Nanobody variants against a bacterial Asp/Glu/hydantoin racemase

Target, a bacterial Asp/Glu/hydantoin racemase or one domain of it: MGNLALIHTVPPLIEVFNKLCADLLPGVQVMHILDEPLLKIIRKNPDSKREYLVQRLKDHVLAVEETGADVALVTCSSASPFVDDIREECSIPVLKIDDAMLAEAVRRGARIGVVATNRTTLDPTRQALERLAKSMGKDIEVITVFVEDALQPLIQGEGAVHDRKVKDAVKGLFTEVDVVVLAQASMARVLDIIKRPSLNT

Starting binder, a 119-residue nanobody (VHH): EVQLLESGGGLVQPGGSLRLSCAASGRLPFVYSMAWFRQAPGKERELVSEIYLTSRLYYADSVKGRFTISRDNSKNTLYLQMNSLKPEDTAVYYCNALLPSPKAFTDYWGQGTLVTVSS

The predicted pose of the binder on its target:
Amino acid sequence: MGNLALIHTVPPLIEVFNKLCADLLPGVQVMHILDEPLLKIIRKNPDSKREYLVQRLKDHVLAVEETGADVALVTCSSASPFVDDIREECSIPVLKIDDAMLAEAVRRGARIGVVATNRTTLDPTRQALERLAKSMGKDIEVITVFVEDALQPLIQGEGAVHDRKVKDAVKGLFTEVDVVVLAQASMARVLDIIKRPSLNT
Amino acid sequence: EVQLLESGGGLVQPGGSLRLSCAASGRLPFVYSMAWFRQAPGKERELVSEIYLTSRLYYADSVKGRFTISRDNSKNTLYLQMNSLKPEDTAVYYCNALLPSPKAFTDYWGQGTLVTVSS
Repeated sequence: MGNLALIHTVPPLIEVFNKLCADLLPGVQVMHILDEPLLKIIRKNPDSKREYLVQRLKDHVLAVEETGADVALVTCSSASPFVDDIREECSIPVLKIDDAMLAEAVRRGARIGVVATNRTTLDPTRQALERLAKSMGKDIEVITVFVEDALQPLIQGEGAVHDRKVKDAVKGLFTEVDVVVLAQASMARVLDIIKRPSLNT
Repeated sequence: EVQLLESGGGLVQPGGSLRLSCAASGRLPFVYSMAWFRQAPGKERELVSEIYLTSRLYYADSVKGRFTISRDNSKNTLYLQMNSLKPEDTAVYYCNALLPSPKAFTDYWGQGTLVTVSS
């Protein structure tokens, strides 16, 4: 029987993950830490508070280690940049919410397309893919595509326009890559991320 | 330490069926996924099917509808039911387990079992 610790920054995810774990991980014991202030600090002063944020996240992992957790999952995507700083100082694996999707992409193909509607997500996603491929002993090639003008329609409530622009970009990559990863910055997308890495339109 | 041992390979005629097994030894407290890979002569190893901790499944397009991955947690055993086998399925089949590690994930591999499909 495994012990899973989940580290959240928003209250609704506790019930979401309780339901998911009960359905999908029978026999796994689940523990939660909720740190609402962490997200507020990250949004306000992430760079000037980096050392504080890293130490605070590390303290959460160390606390769940004392309860016998076998692995910790940080469910807040905004906290993901700090997870890499703490991993080597913890005795259990610390996973980021996007690690699963990226690991699946690395396993499925050597040529990986990354489609994003926000330019700032391209390099972090490429670097994460390259780091995961290295740890898994696999050579990959990453091709990134920024879909200009797709984010604005989504913000304005024109989801169909957004979806069409993204689909066109994925279609353009079809003949050049083995798998496509959709790098979205939306909140609470755990289930969508898991479903999207294998889009084959 | 995880050790994987495949079995169930052999010679079968086109259209036939085989069931591969992968017995995992040692403690498997948190295996992110288990998978079957295959390597045909002169080709690179390719992912055939994968089952994740969440019980979500993946199948390569070339095997969809013909192969079924499953696991029995009480026996620590992964299975691959292969139906409607084709000569193109001839390969060494490898069991794989992917575990969380301090550097993200680590793979463990079995020794492989040979499947030959020939008329």

The site on the target included helix residues L24, R87, E88, D99, A100, A103, E104, R107, R108, L132, S135 and M136. Strands contributed N3, L4 and V71, and loops contributed M1, G2, L25, V28, D70, C90, P93 and L95. Residues are numbered sequentially along each chain, not by an antibody scheme.

However plausible, the structures and binding effects described here were computed, not measured. Every swap was made in the binder, and each variant was built on the running best and compared with it. The first running best was the starting nanobody, which could not be placed on the target with confidence.

1. Y58→V, in CDR2, was predicted to diminish binding. It replaced a large aromatic side chain with a small branched one. Neither version had a reliable placement, so no particular contact could be blamed, and Y58 stayed.

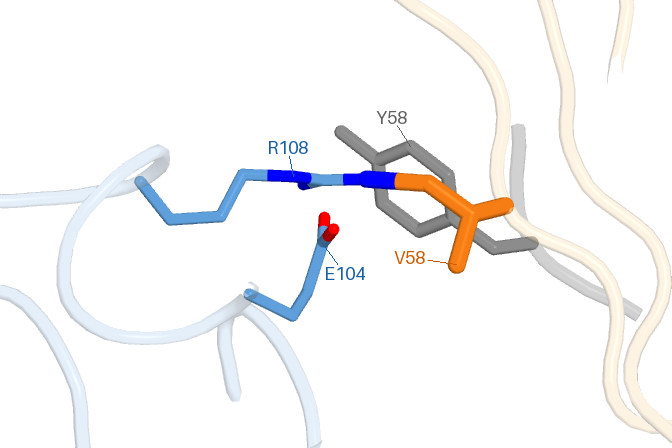
Y58→V near target E104 and R108, with the old side chain in gray, the new one in orange and target residues in blue. The close-ups each come from a single predicted structure, whose polar contacts are dashed; the discussion ignores those that don't recur across predictions.

2. E50→R, also in CDR2, gave a poorer predicted binder and was dropped. Reversing the charge might have been unfavorable at a site containing target R107 and R108, but with the binding mode still uncertain this was only a guess.

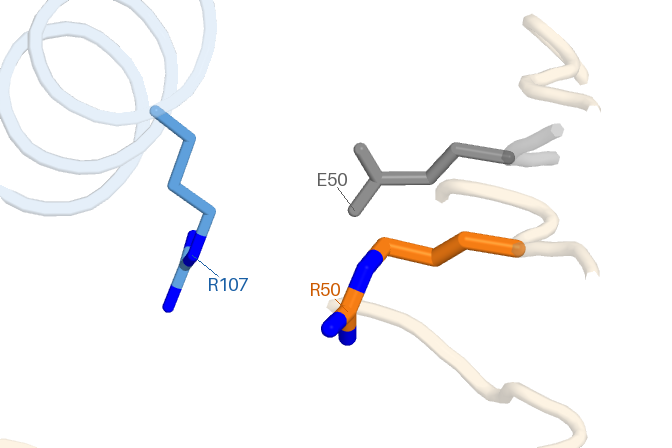
E50→R, shown with target R107.

3. F30→R + P102→A was predicted to destabilize the complex. The pair exchanged a CDR1 aromatic ring for a positive charge and removed a rigid proline from CDR3. No dependable geometry emerged and the effects could not be separated, so neither swap was kept.

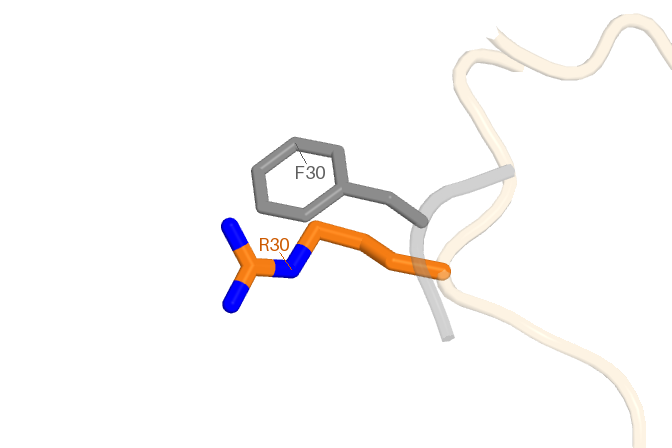
F30→R, with the old binder overlaid on the new pose and no target residue near enough to draw.

4. With T54→G in CDR2, the modelled interaction got weaker. Glycine removes the side chain and frees the backbone, but the unsettled structures could not show whether either mattered. T54 was retained.

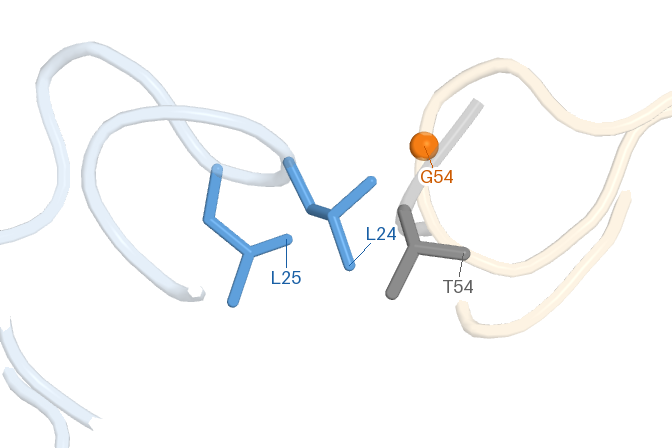
T54→G, shown with target L24 and L25.

5. Y52→L + T54→I was predicted to diminish binding. Both CDR2 positions lost a hydroxyl group and became purely aliphatic. The greasier loop still left the nanobody's position in doubt, and the pair was discarded.

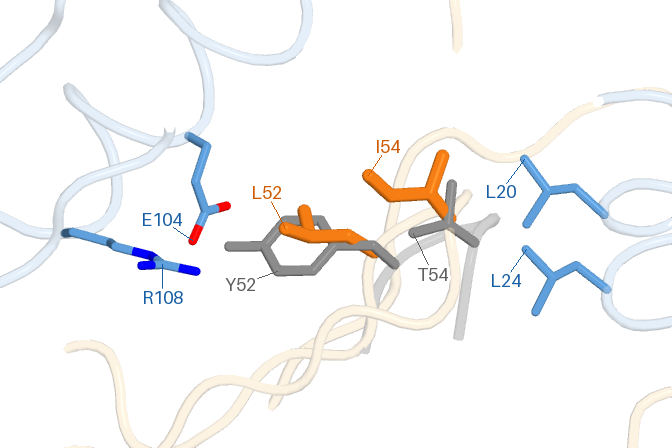
Y52→L + T54→I near target L20, L24, E104 and R108, with the old binder overlaid on the new pose.

6. L53→Y made a poorer predicted binder. This CDR2 position gained bulk and a polar tip, but there were no trustworthy contacts to explain the result. Leucine stayed.

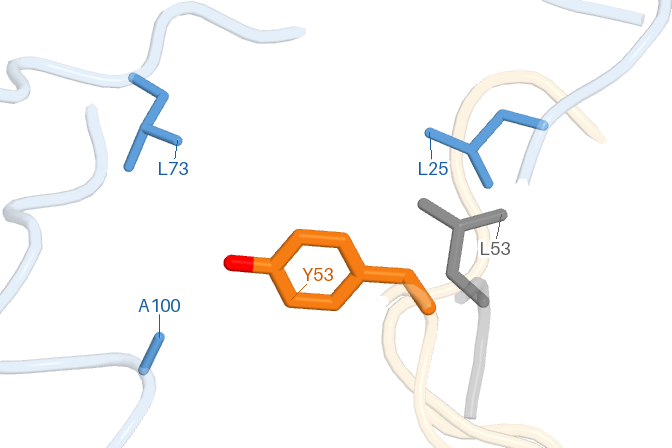
L53→Y, shown with target L25, L73 and A100.

7. S101→A, in CDR3, was predicted to destabilize the complex and was set aside. Only a hydroxyl group was removed, and the uncertain placement gave no clue to its role.

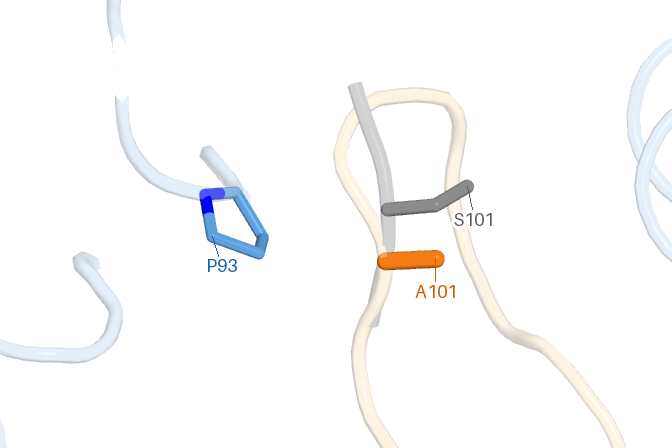
S101→A, shown with target P93.

8. With S101→D, the modelled interaction got weaker. Serine was thus preferred to both a small nonpolar residue and an acidic one, though again without a structural explanation. The starting nanobody remained the running best.

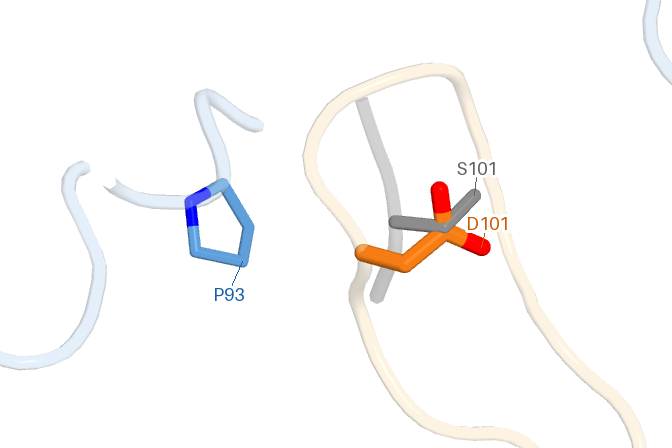
S101→D, shown with target P93.

9. F30→K + L98→I was predicted to diminish binding and was not kept. As in variant 3, CDR1 traded its phenylalanine for a positive charge, this time alongside a change of branching in CDR3. With no settled binding mode, neither swap could be singled out.

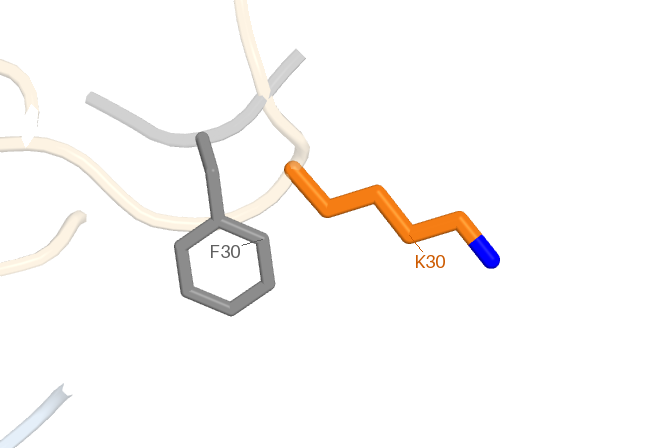
F30→K, with the old binder overlaid on the new pose and no target residue within drawing range.

10. P29→S, in CDR1, was predicted to boost binding. The serine made no lasting contact with the target, so direct interactions did not explain the gain. Removing proline's backbone constraint may have let the loop, including neighboring F30, sit more favorably. This variant became the running best.

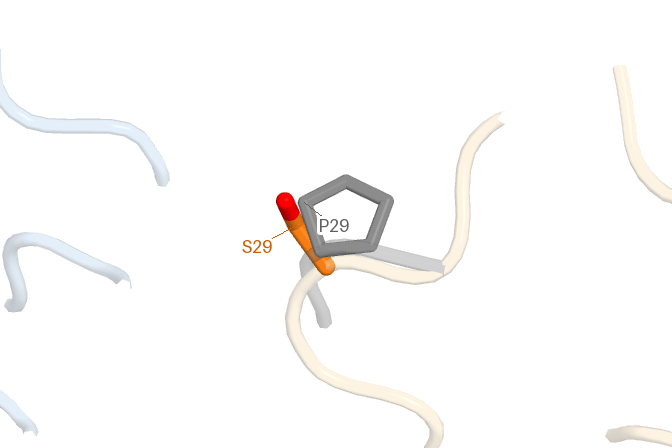
P29→S, with no target residue close enough to be shown.

11. P102→K, in CDR3, gave a far better predicted binder. The proline had only grazed target R87, whereas the lysine hydrogen-bonded to the backbone of target C90 and rested against target S91. Lysine's length and ability to donate hydrogen bonds probably suited the exposed backbone of this target loop. The swap joined P29→S in the running best.

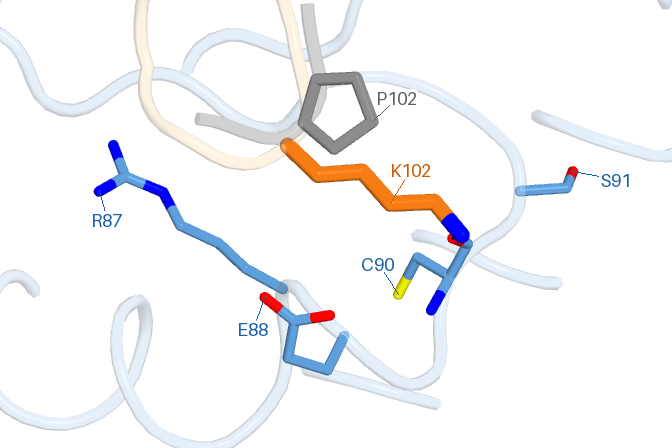
P102→K, shown with target R87, E88, C90 and S91.

12. Y52→D, in CDR2, was predicted to destabilize the complex severely. The tyrosine had lain against target E104 and hydrogen-bonded to target R108, and with aspartate the nanobody could no longer be placed reliably. An acid might seem a good partner for arginine, but this one was probably too short to replace the ring and may have been repelled by E104. Y52 stayed.

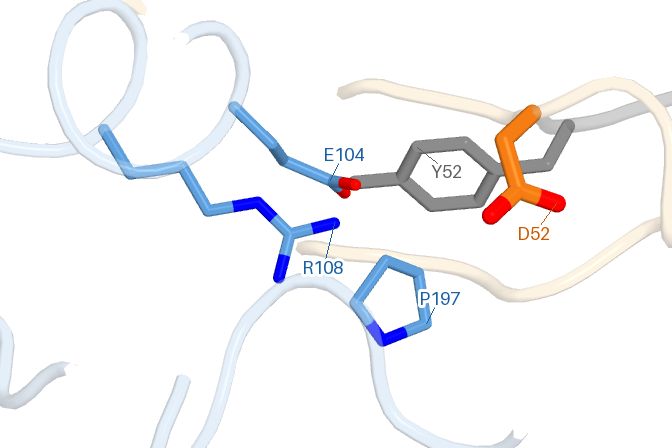
Y52→D, shown with target E104, R108 and P197.

13. With S33→Q + L98→I, the modelled interaction got much weaker. In CDR1, S33 had just brushed target R107, while L98 in CDR3 had nestled against target R107 and M136. After the swaps, the binding mode became uncertain. A longer glutamine or a differently branched isoleucine could have crowded the space around R107. L98→I had also appeared in variant 9 but was never tested alone, so the cause remained open. Both swaps were dropped.

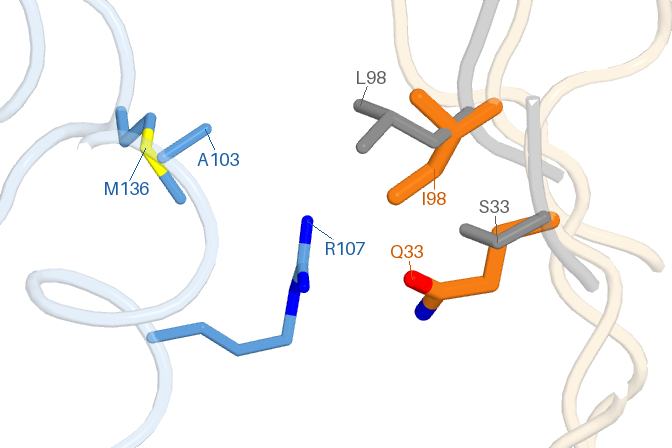
S33→Q + L98→I, shown with target A103, R107 and M136.

14. F105→L, in CDR3, was predicted to diminish binding. The phenylalanine had covered target L95, D99, A100 and A103, and leucine reached all of these except A103. Binder A104 also lost touch with target D99, although binder L53 picked up target L24. The broad ring probably filled this largely nonpolar patch more completely, and it was retained.

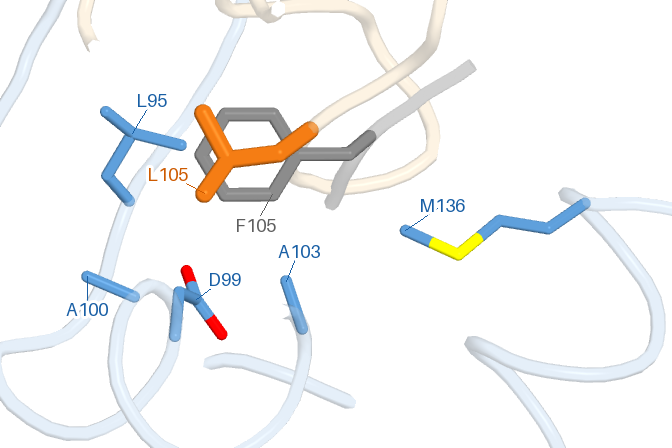
F105→L, shown with target L95, D99, A100, A103 and M136.

15. F30→L + Y52→I gave a far poorer predicted binder. In CDR1, F30 had sat against target G2, L4, V28 and V71; leucine kept V28 and V71 and met D70, but lost G2 and L4. In CDR2, isoleucine still touched target E104 but could not make tyrosine's hydrogen bond to target R108. Binder L53 gained contact with target L24, and binder T54 hydrogen-bonded to that residue's backbone, evidently without compensating. Either lost ring could have been responsible, and the running best kept both.

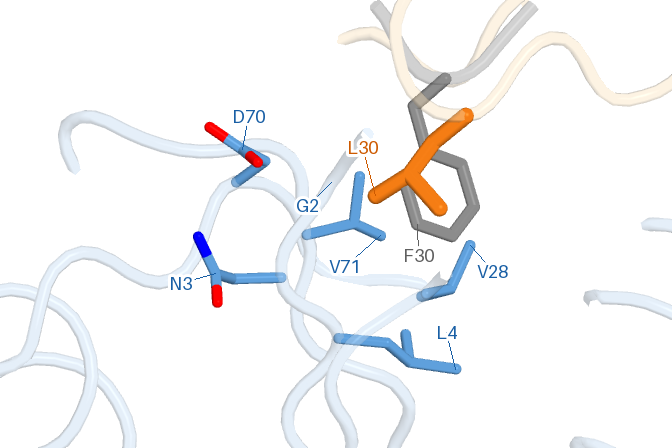
F30→L, shown with target G2, N3, L4, V28, D70 and V71.

16. N96→D + D107→N, both in CDR3, was predicted to stabilize the complex. Binder N96 had hydrogen-bonded to target R107, and D96 formed a salt bridge with it instead. Binder D107 gave up its own salt bridge to that arginine, and as asparagine it lay against target M136. The pair moved a negative charge without changing the net charge. Position 96 may have been the better place for the acid, or a neutral amide the better neighbor for methionine, but neither swap was tested alone. Both were carried forward.

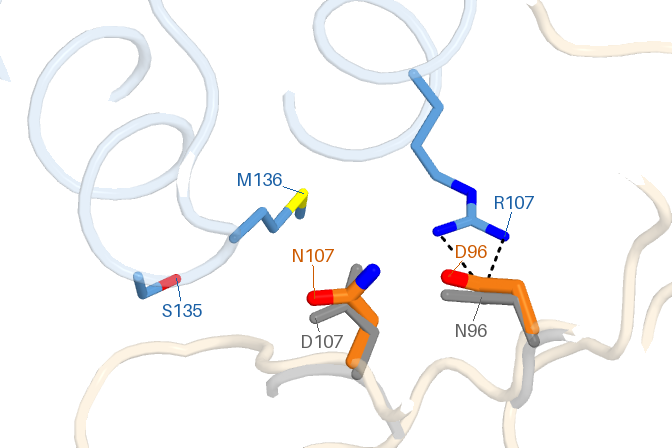
N96→D + D107→N, shown with target R107, S135 and M136.

The overall best was variant 16, carrying P29→S + N96→D + P102→K + D107→N. It was a far better predicted binder than the start, and its interface was modelled with confidence.

Final binder: EVQLLESGGGLVQPGGSLRLSCAASGRLSFVYSMAWFRQAPGKERELVSEIYLTSRLYYADSVKGRFTISRDNSKNTLYLQMNSLKPEDTAVYYCDALLPSKKAFTNYWGQGTLVTVSS

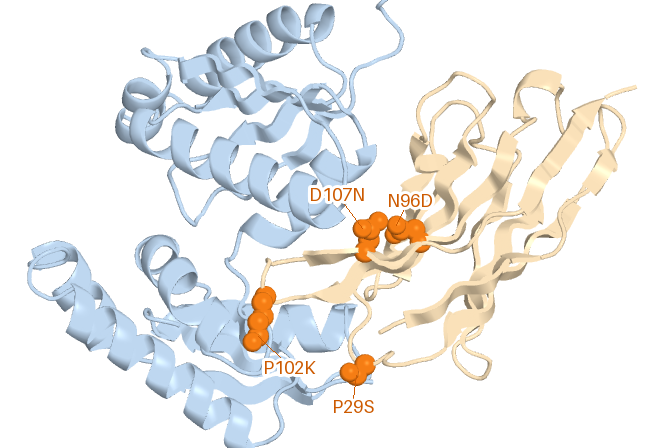
The final complex, with the target in pale blue, the binder in pale orange and side chains that differ from the start as orange spheres.

For this target, the predictions favored a binder that combined acidic partners for target R107 with close packing around it. Binder E50 and D96 supplied the salt bridges, while L98 and framework residues F37 and L47 lay against the arginine. Nearby, binder Y52 offered both a ring for target E104 and a hydrogen bond to target R108. Binder Y58 leaned on R108, Y32 hydrogen-bonded to E104, and R56 formed a salt bridge with E104 despite sitting near the like charge of R108.

On the nonpolar patches, the models favored aromatic bulk. Binder F105 covered target L95, D99, A100, A103 and L132, and its backbone hydrogen-bonded to target S135. Binder F30 met target G2, L4, D70 and V71, though it was only ever swapped together with another residue. Binder P100 added packing against target V71, P93 and L95, and binder L53 against target M1 and L25. Elsewhere, the predictions preferred lysine at binder position 102, within reach of the target C90 backbone, and serine over proline at 29.

The clearest things to avoid, by these predictions, were a short acid at binder position 52, leucine in place of F105, replacing the rings at 30 and 52 together, and combining S33→Q with L98→I beside target R107. The swaps tried at binder positions 50, 53, 54, 58 and 101 were also disfavored, but only while the binding mode was uncertain, so they said less about the final interface.